The target was an 8-oxo-dGTP diphosphatase from Bacillaceae: MKGEAPVELWDIHDQKRRKTGQTVERGRPMAAGEYHIVVHVWIKNSRGEVFVTKRAPEKHFGGYWEGTGGSVTAGEDSYTGALREVKEEIGIDLQDASGSLEKSVCRAEFQDFMDVWVFQHDFKEEAVVLQQGEVREGRWVTRQELEAMVGENRLVPTLSYVQELF

The starting binder was an antibody Fv: VH: EVQLQESGPSLVKPSQTLSLTCSVTGDSIKNQHASWIRKFPGNKLEYMGYINYDDETYYHPSLKSRISITRDTSKNQYYLQLNSVTTEDTATYYCARGLLEYWGQGTSVTVSS VL: DIVLTQSPATLSVTPGDSVSLSCRASQSVGAYLHWYQQKSHESPRLLIKYASQSVSGIPSRFSGSGSGTDFTLSINSVETEDFGMYFCQQDKKLPLTFGGGTKLEIK

The predicted pose of the binder on its target:
């Protein structure tokens, strides 16, 4: 029932996003003024559709939709973390895809810097390999469908920025 | 505006099944996420589980063997079944919408012989 | 399960006083901590979301602070309508959990 999770370490950053040289284990409290980096990754295809993933029911916000993402681990930069999270969650390799950092914001309440990446990449839904226990479903949606998802409370609530992005 | 109202028996005997209904007015439940929560005597709250807009569910591990959450979008209702109840299931039961921003008024259930 | 410990259990005050209610999590919940009020014979009402974000329709005398494991709900100049139960709730991990509550009562 209870499994051992791998130890995930985060590089600690100060308010100006400088690495302090210290790390923290995921789930441990950070002191005031300490931050980690989180990536949100969105993939667009040549038809202008956006790839969204449904969170596994065991996770907080289970059944809600999002892009792909997670915490940047110790020793990697934001871009590397973005590629790793996409590969882990949906099995897609973005190494050769065109990607850009569209938004970076300090969220003091969450003690993080949120980096929003947008990649251009074509792939069929059949090529996706979903990470068990993390992602329940993935699919392409049009911009209009994505906007409807926001209005119908289907997206994870912390993704309100998506209306500004697309 | 949006209102949730729980209903069902106020008294259930041990070993029976508790069945509750959450009736929603003011909005459709078709695209909504809903939860059941109960408050024990002494004000302790326990999250029981949820049902998503596509009928996927999550159940608290301590209840998983005897709980069922369902819905009927044509009636705009959610349902809770809790099997094999004991006196420890005596509580006020609430349904709540979304990320628990809207709660029903609650229905008090006593499990007693 | 993430345990939320609220203190004090009961807080007796006079209208006009300013008060702080504490919630401590057994492990970090980041900012995924919310505050509810429940008056007698009423349903819970969301007061503060994500540790410190305001909720539409809630008086500005309510504010929240904290992150990680230590959180505070502050009520500036308590009004008679504020007496009742206050709960914190986390949604960082399932199952969602609630604090044991703080009863705010008239002195």
């Amino acid at each position: 029932m209870k499994g051992e999770a791998p130890v995930e370490l985060w590089d600690i950053h100060d308010q100006k996003r400088r690495k302090t040289g210290q790390t923290v284990e995921r789930g441990r409290p950070m002191a005031a003024g300490e931050y980690h980096i989180v990536v949100h990754v969105w993939i667009k295809n040549s038809r202008g559709e956006v790839f969204v993933t449904k969170r596994a029911p065991e996770k907080h916000f289970g059944g809600y939709w999002e892009g792909t993402g997670g915490s940047v681990t110790a020793g990697e930069d934001s871009y590397t973390g973005a590629l790793r999270e996409v590969k882990e969650e949906i099995g897609i390799d973005l190494q050769d895809a065109s990607g850009s950092l569209e938004k970076s914001v300090c969220r003091a309440e969450f003690q993080d810097f949120m980096d929003v990446w947008v990649f251009q990449h074509d792939f069929k839904e059949e090529a996706v390999v979903l990470q068990q226990g993390e992602v329940r479903e993935g699919r392409w949606v049009t911009r209009q469908e994505l906007e409807a998802m926001v209005g119908e409370n289907r997206l994870v609530p912390t993704l309100s920025y998506v209306q500004e992005l697309f | 505006e949006v209102q949730l109202q729980e209903s069902g028996p106020s008294l259930v005997k041990p070993s029976q099944t508790l069945s509750l209904t959450c009736s929603v007015t003011g909005d459709s439940i078709k695209n909504q996420h809903a939860s059941w929560i109960r408050k024990f005597p002494g004000n302790k709250l326990e999250y029981m589980g949820y049902i998503n807009y596509d009928d996927e569910t999550y159940y608290h591990p301590s209840l998983k063997s005897r709980i069922s959450i369902t819905r009927d979008t044509s009636k705009n209702q959610y349902y809770l079944q809790l099997n094999s109840v004991t006196t420890e299931d005596t509580a006020t039961y609430y349904c709540a919408r979304g990320l628990l921003e809207y709660w029903g008024q609650g229905t008090s259930v006593t499990v007693s012989s | 399960d993430i345990v939320l410990t609220q203190s004090p259990a009961t807080l007796s005050v006079t209208p006009g006083d300013s008060v702080s209610l504490s919630c401590r999590a057994s492990q970090s919940v980041g900012a995924y901590l919310h505050w509810y009020q429940q008056k007698s014979h009423e349903s819970p009402r969301l007061l503060i979301k994500y540790a410190s974000q305001s909720v539409s329709g809630i008086p500005s005398r309510f504010s929240g602070s904290g992150s990680g494991t230590d959180f505070t709900l502050s009520i500036n100049s308590v009004e008679t309508e504020d007496f009742g139960m206050y709960f914190c709730q986390q949604d960082k991990k399932l199952p969602l959990t609630f604090g044991g509550g703080t009863k705010l009562e008239i002195k």

The site included a target loop running from P57 to G62, strand residues K54, Y64, W65 and R136, helical residues E109 and F110, and loop residues R154 and P157. Numbering is sequential along each chain, and residues without a heavy-chain or light-chain label belong to the target. All structures and effects on binding were computed, not measured. Each mutant was built from and compared with the best design so far, termed the parent.

The first mutant combined heavy-chain N31Y and heavy-chain L99F. The asparagine had touched E152 and hydrogen-bonded to R154, while the leucine lay against F61, Y64 and P157. The prediction flagged the pair as possibly neutral for affinity, and the parent was retained. The tyrosine contacted E152 and R154 without the hydrogen bond, and the phenylalanine kept the leucine's partners, suggesting room for a larger hydrophobic group.

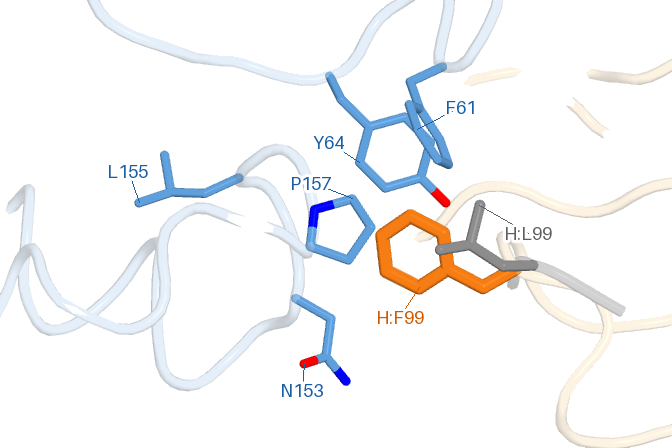
Heavy-chain L99F near F61, Y64 and P157, with the old side chain gray, the new one orange and target residues blue. Only one of the repeated predictions is pictured each time, with dashes for its possible hydrogen bonds; some don't hold up in repeat predictions, and the text doesn't count them.

Heavy-chain H33V and light-chain A31N replaced a histidine resting on Y64 and an alanine against E109 and F110. As modelled, they appeared to impair binding severely. No reliable pose emerged, so contacts could not show which edit was responsible.

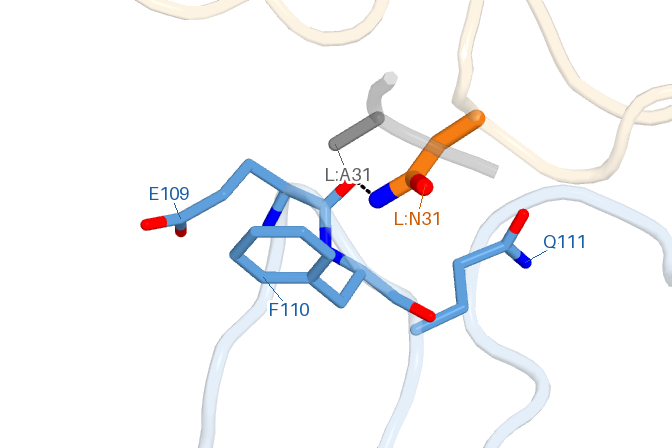
Light-chain A31N beside E109, F110 and Q111.

Light-chain G30S and light-chain L94Y altered a glycine that grazed E109 and a leucine lying along E58, K59 and H60. Together they rendered the binder stickier in the prediction, and both were carried forward. The serine only brushed E109 and F110, while the tyrosine kept the leucine's partners. Elsewhere, heavy-chain E56 met P57, light-chain Y50 met F61, and light-chain Q53 hydrogen-bonded to E109. The interface may have settled more closely, although neither edit could be credited alone.

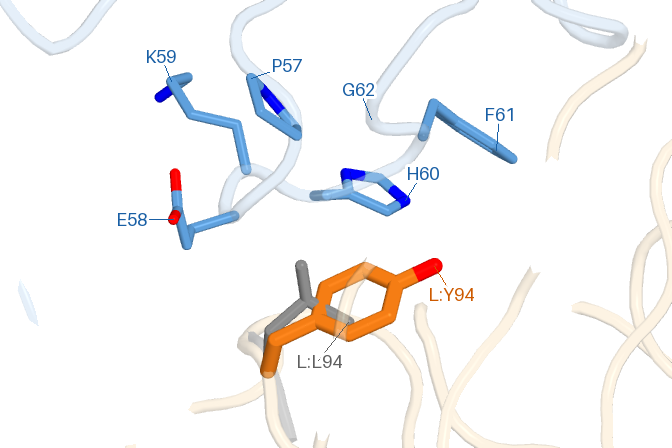
Light-chain L94Y along the target loop from P57 to G62.

Light-chain A31P changed the alanine against E109 and F110. The model indicated impaired binding. Proline touched the same residues, but light-chain Y50 lost contact with F110, and light-chain Q53 and light-chain S67 lost hydrogen bonds to E109. Its constrained backbone may have shifted the neighbouring loops.

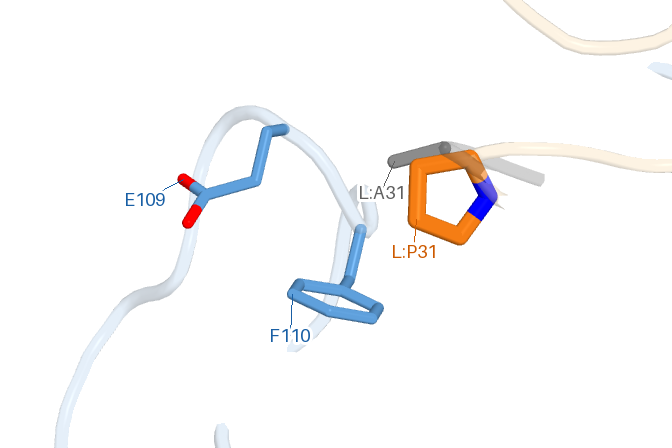
Light-chain A31P beside E109 and F110.

Heavy-chain L99S replaced the leucine contacting F61, Y64 and P157. Set against the parent, this mutant had inferior predicted binding. Serine scarcely reached those residues, and was probably too short and polar to cover their largely nonpolar rings.

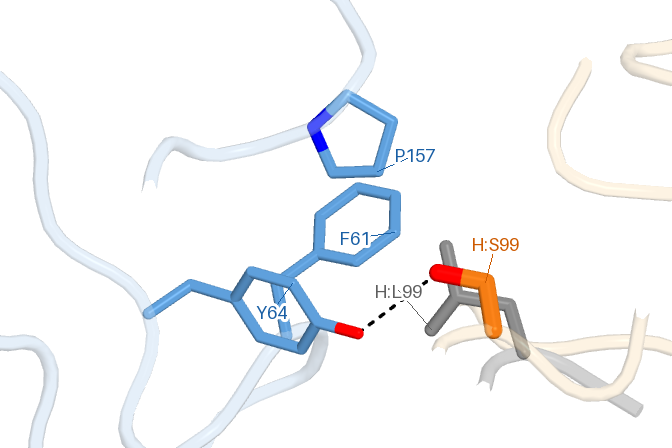
Heavy-chain L99S with F61, Y64 and P157.

Heavy-chain E56Q was paired with light-chain Y32T. The glutamate had formed salt bridges with K54 and R136 and touched P57, while the tyrosine sat against H60, F61 and F110. The computation flagged a possible large loss of affinity and gave no dependable pose. Losing either the complementary charge or the aromatic surface could have contributed.

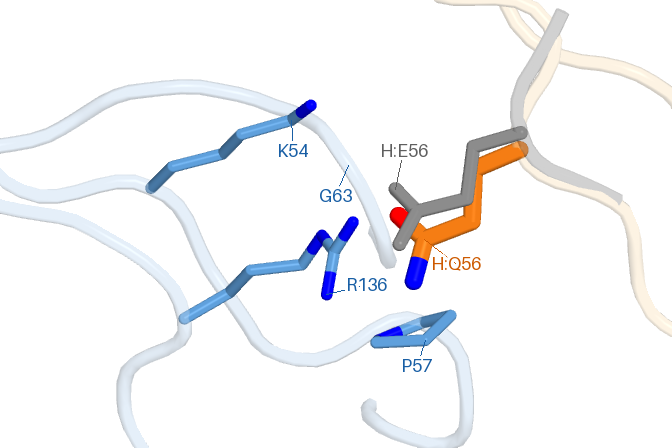
Heavy-chain E56Q laid onto the parent's pose, near K54, P57 and R136.

Light-chain Y32F and light-chain K92S changed that same tyrosine and a lysine at the edge of H60. When modelled, they appeared to leave binding essentially unaffected, and neither was kept. Phenylalanine still met H60, F61 and F110, and serine remained marginal to H60. The tyrosine's hydroxyl therefore seemed dispensable.

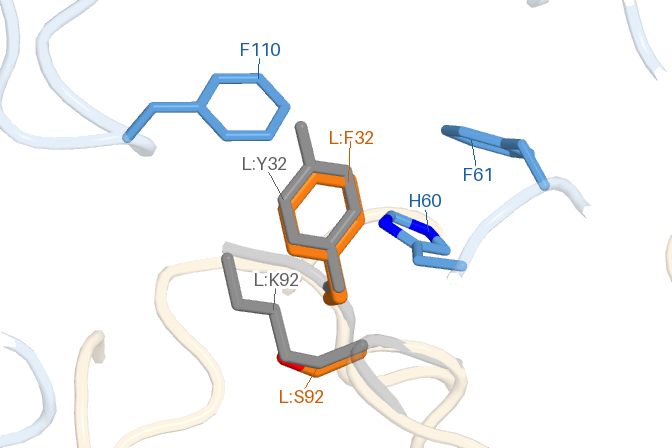
Light-chain Y32F and light-chain K92S with H60, F61 and F110.

Light-chain Y32I exchanged the ring contacting H60, F61 and F110 for a branched aliphatic group. This made the binder less sticky in the prediction. Isoleucine reached only H60. Although light-chain D91 gained packing against H60, heavy-chain L99 lost Y64, and the hydrogen bonds from light-chain Q53 and light-chain S67 to E109 disappeared. Hydrophobicity alone seemed insufficient, probably because a broad, flat ring was needed to span the target's aromatic cluster.

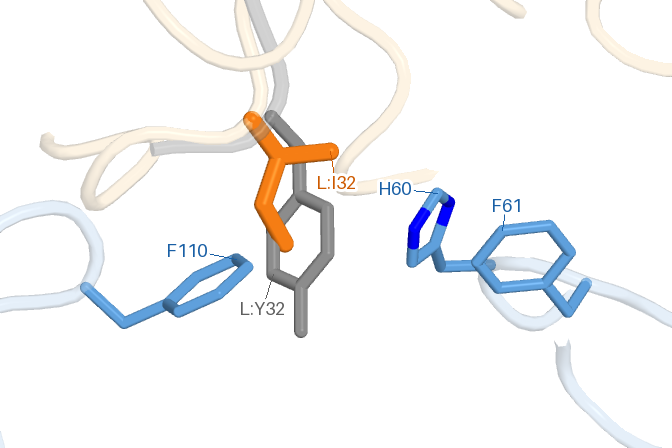
Light-chain Y32I with H60, F61 and F110.

Heavy-chain Y53G and light-chain Y50K replaced two tyrosines. The former had hydrogen-bonded to W65 and leaned on R154, and the latter had contacted F61, F110 and T158. The model returned greatly impaired binding, without a trustworthy pose. Lost ring packing on either chain was a plausible cause, as was added loop flexibility from glycine.

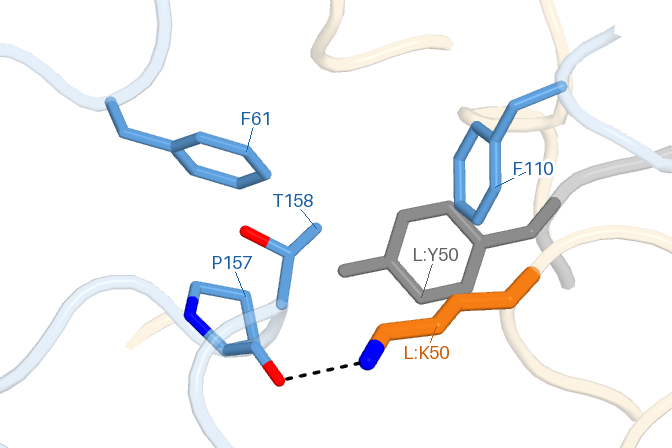
Light-chain Y50K near F61, F110, P157 and T158.

Light-chain S30T and light-chain Y32Q altered the serine skimming E109 and F110 and the tyrosine against H60, F61 and F110. Compared with the parent, predicted binding was far inferior, and the binder could not be placed reliably. The isoleucine mutant made loss of the ring the likelier cause, though threonine was not tested separately.

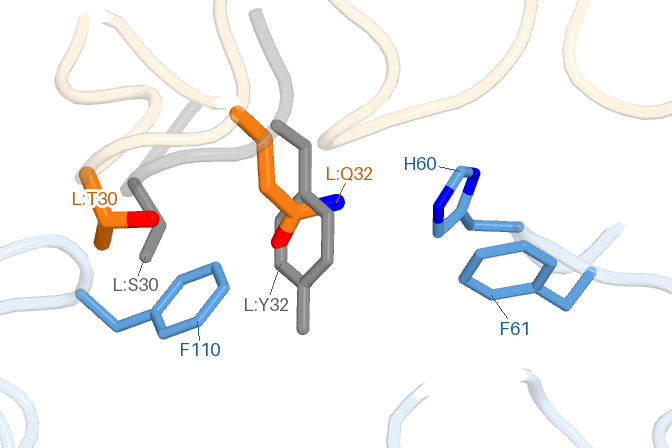
Light-chain Y32Q and light-chain S30T with H60, F61 and F110.

Light-chain S54L and light-chain K92L replaced a serine with no persistent target contact and the lysine bordering H60. The prediction flagged a possible affinity gain, and this mutant became the parent. Light-chain L92 packed against H60, whereas light-chain L54 remained out of steady contact. Leucine may have covered the histidine ring better than lysine or serine had, but an indirect contribution from light-chain S54L could not be excluded.

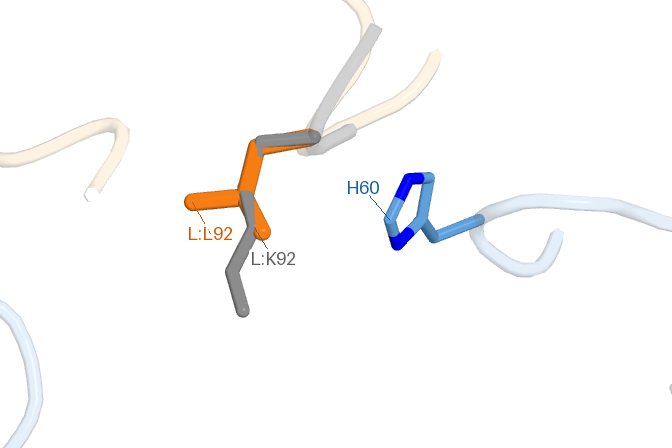
Light-chain K92L beside H60.

Heavy-chain Y50R was combined with light-chain Y32W. The heavy-chain tyrosine had lain against P57 and G62 and hydrogen-bonded to their backbones, while the light-chain tyrosine met H60, F61 and F110. Modelled binding appeared about unchanged, so the parent stood. Arginine preserved the backbone bonds but not the packing on P57, and heavy-chain N52 lost its bond to the G63 backbone. Tryptophan kept the aromatic cluster and added T158. Each replacement seemed to retain the essential chemistry, although opposing effects might have cancelled.

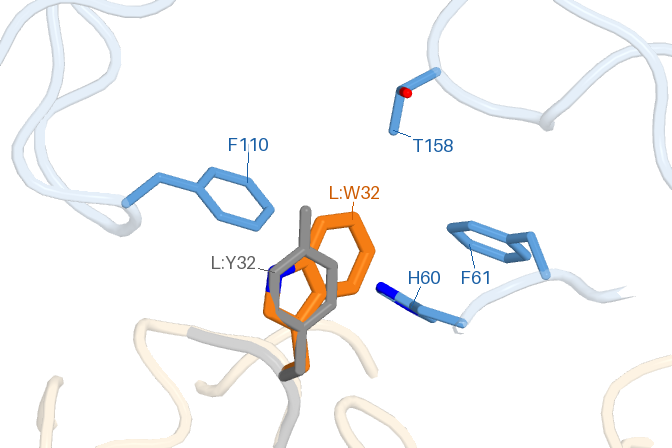
Light-chain Y32W with H60, F61, F110 and T158.

Light-chain S28I accompanied light-chain Y50S. The serine had touched G27 and R28, sharing a backbone hydrogen bond with G27, and the tyrosine had rested on F110. The edits were predicted to make the binder much less sticky. Isoleucine contacted R28 and P29 without that bond, and the new serine made no lasting contact. Light-chain S67 also lost its bonds to E109 and Q111, and heavy-chain Y50 its packing on G62, suggesting that the disturbance spread beyond the edited positions.

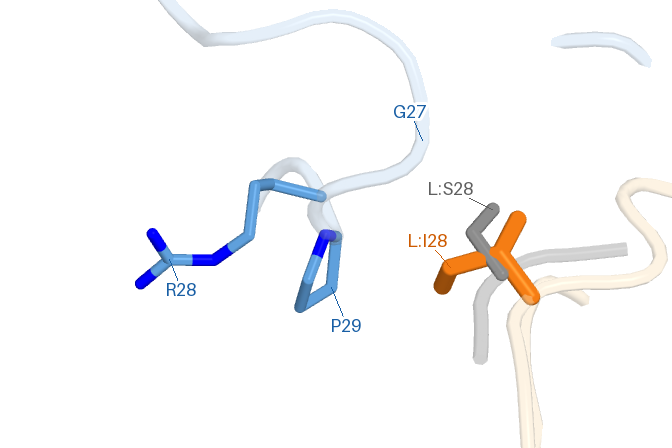
Light-chain S28I beside G27, R28 and P29.

Heavy-chain Y50K and light-chain Y32G changed the tyrosine bonded to the P57 and G62 backbones and the one spanning H60, F61 and F110. The model reported severely impaired binding and left the pose uncertain. Glycine offered no substitute for the ring, and lysine may have lacked arginine's ability to bridge the backbone groups, but these effects could not be separated.

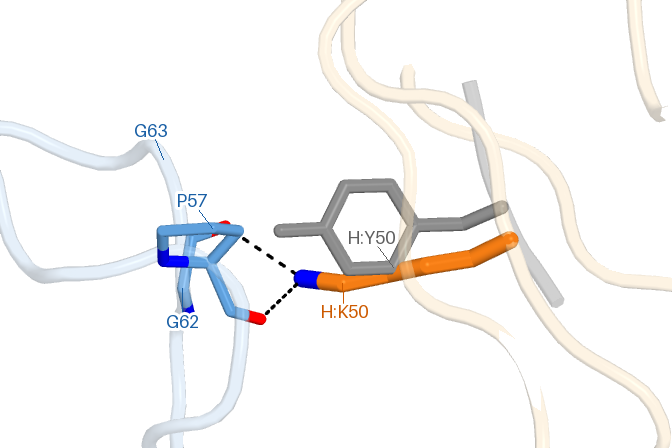
Heavy-chain Y50K near P57, G62 and G63.

Light-chain L96Q replaced a leucine that had no stable contact with the target. Against the parent, its computed binding was superior, and the edit was carried forward. Glutamine made no stable contact either, but light-chain Y94 gained hydrogen bonds to the F61 and G62 backbones, and heavy-chain Y58 met P57. The benefit was presumably indirect, perhaps through repositioning of the loop bearing light-chain Y94.

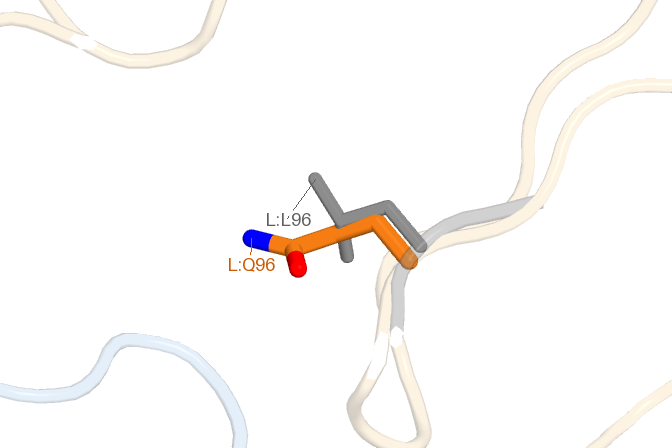
Light-chain L96Q, with no target residue near enough to be drawn.

Heavy-chain L99A shortened the leucine against F61, Y64 and P157, while light-chain Q96L reverted the noncontacting glutamine. The prediction flagged a possible large affinity loss. Neither new residue engaged the target steadily, and light-chain Y94 lost its bonds to the F61 and G62 backbones. Given the earlier single edits at these positions, both changes probably contributed.

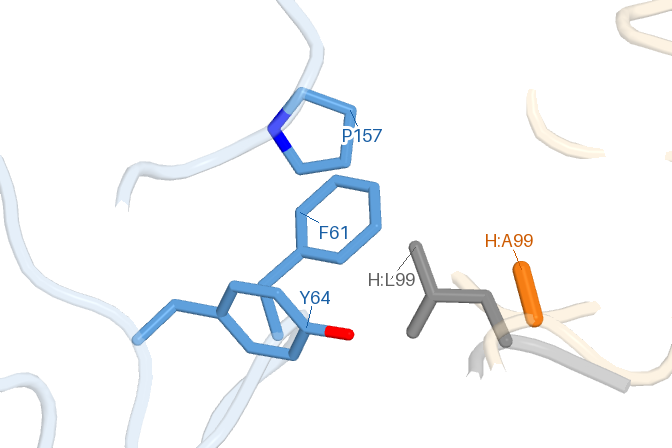
Heavy-chain L99A with F61, Y64 and P157.

The best design carried the light-chain edits G30S, S54L, K92L, L94Y and L96Q, with the heavy chain unchanged. Its interface was modelled with confidence, and it was predicted to bind far better than the starting design.

Its sequence was: VH: EVQLQESGPSLVKPSQTLSLTCSVTGDSIKNQHASWIRKFPGNKLEYMGYINYDDETYYHPSLKSRISITRDTSKNQYYLQLNSVTTEDTATYYCARGLLEYWGQGTSVTVSS VL: DIVLTQSPATLSVTPGDSVSLSCRASQSVSAYLHWYQQKSHESPRLLIKYASQLVSGIPSRFSGSGSGTDFTLSINSVETEDFGMYFCQQDLKYPQTFGGGTKLEIK

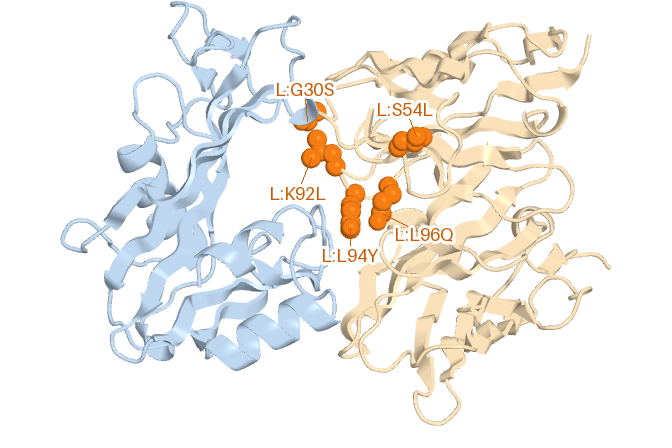
The final complex, with the target pale blue, the binder pale orange and side chains that differ from the start as orange spheres.

Overall, the predictions favored covering the target's rings at H60, F61, Y64 and F110. This called for an aromatic residue at light-chain position 32, where phenylalanine and tryptophan appeared tolerable alternatives to tyrosine in paired edits, and a bulky hydrophobic residue at heavy-chain position 99. Around H60, the favored combination was light-chain L92 and light-chain Y94, each introduced with another edit, supported indirectly by light-chain Q96. The best design also retained hydrogen-bond donation from heavy-chain Y50 to the target backbone, the rings of heavy-chain Y53 and light-chain Y50, and the acidic heavy-chain D54 and heavy-chain E56 facing the basic patch of K54 and R136, although none of these was tested alone. The predictions disfavored proline at light-chain position 31, small residues at heavy-chain position 99, and every mutant lacking a ring at light-chain position 32.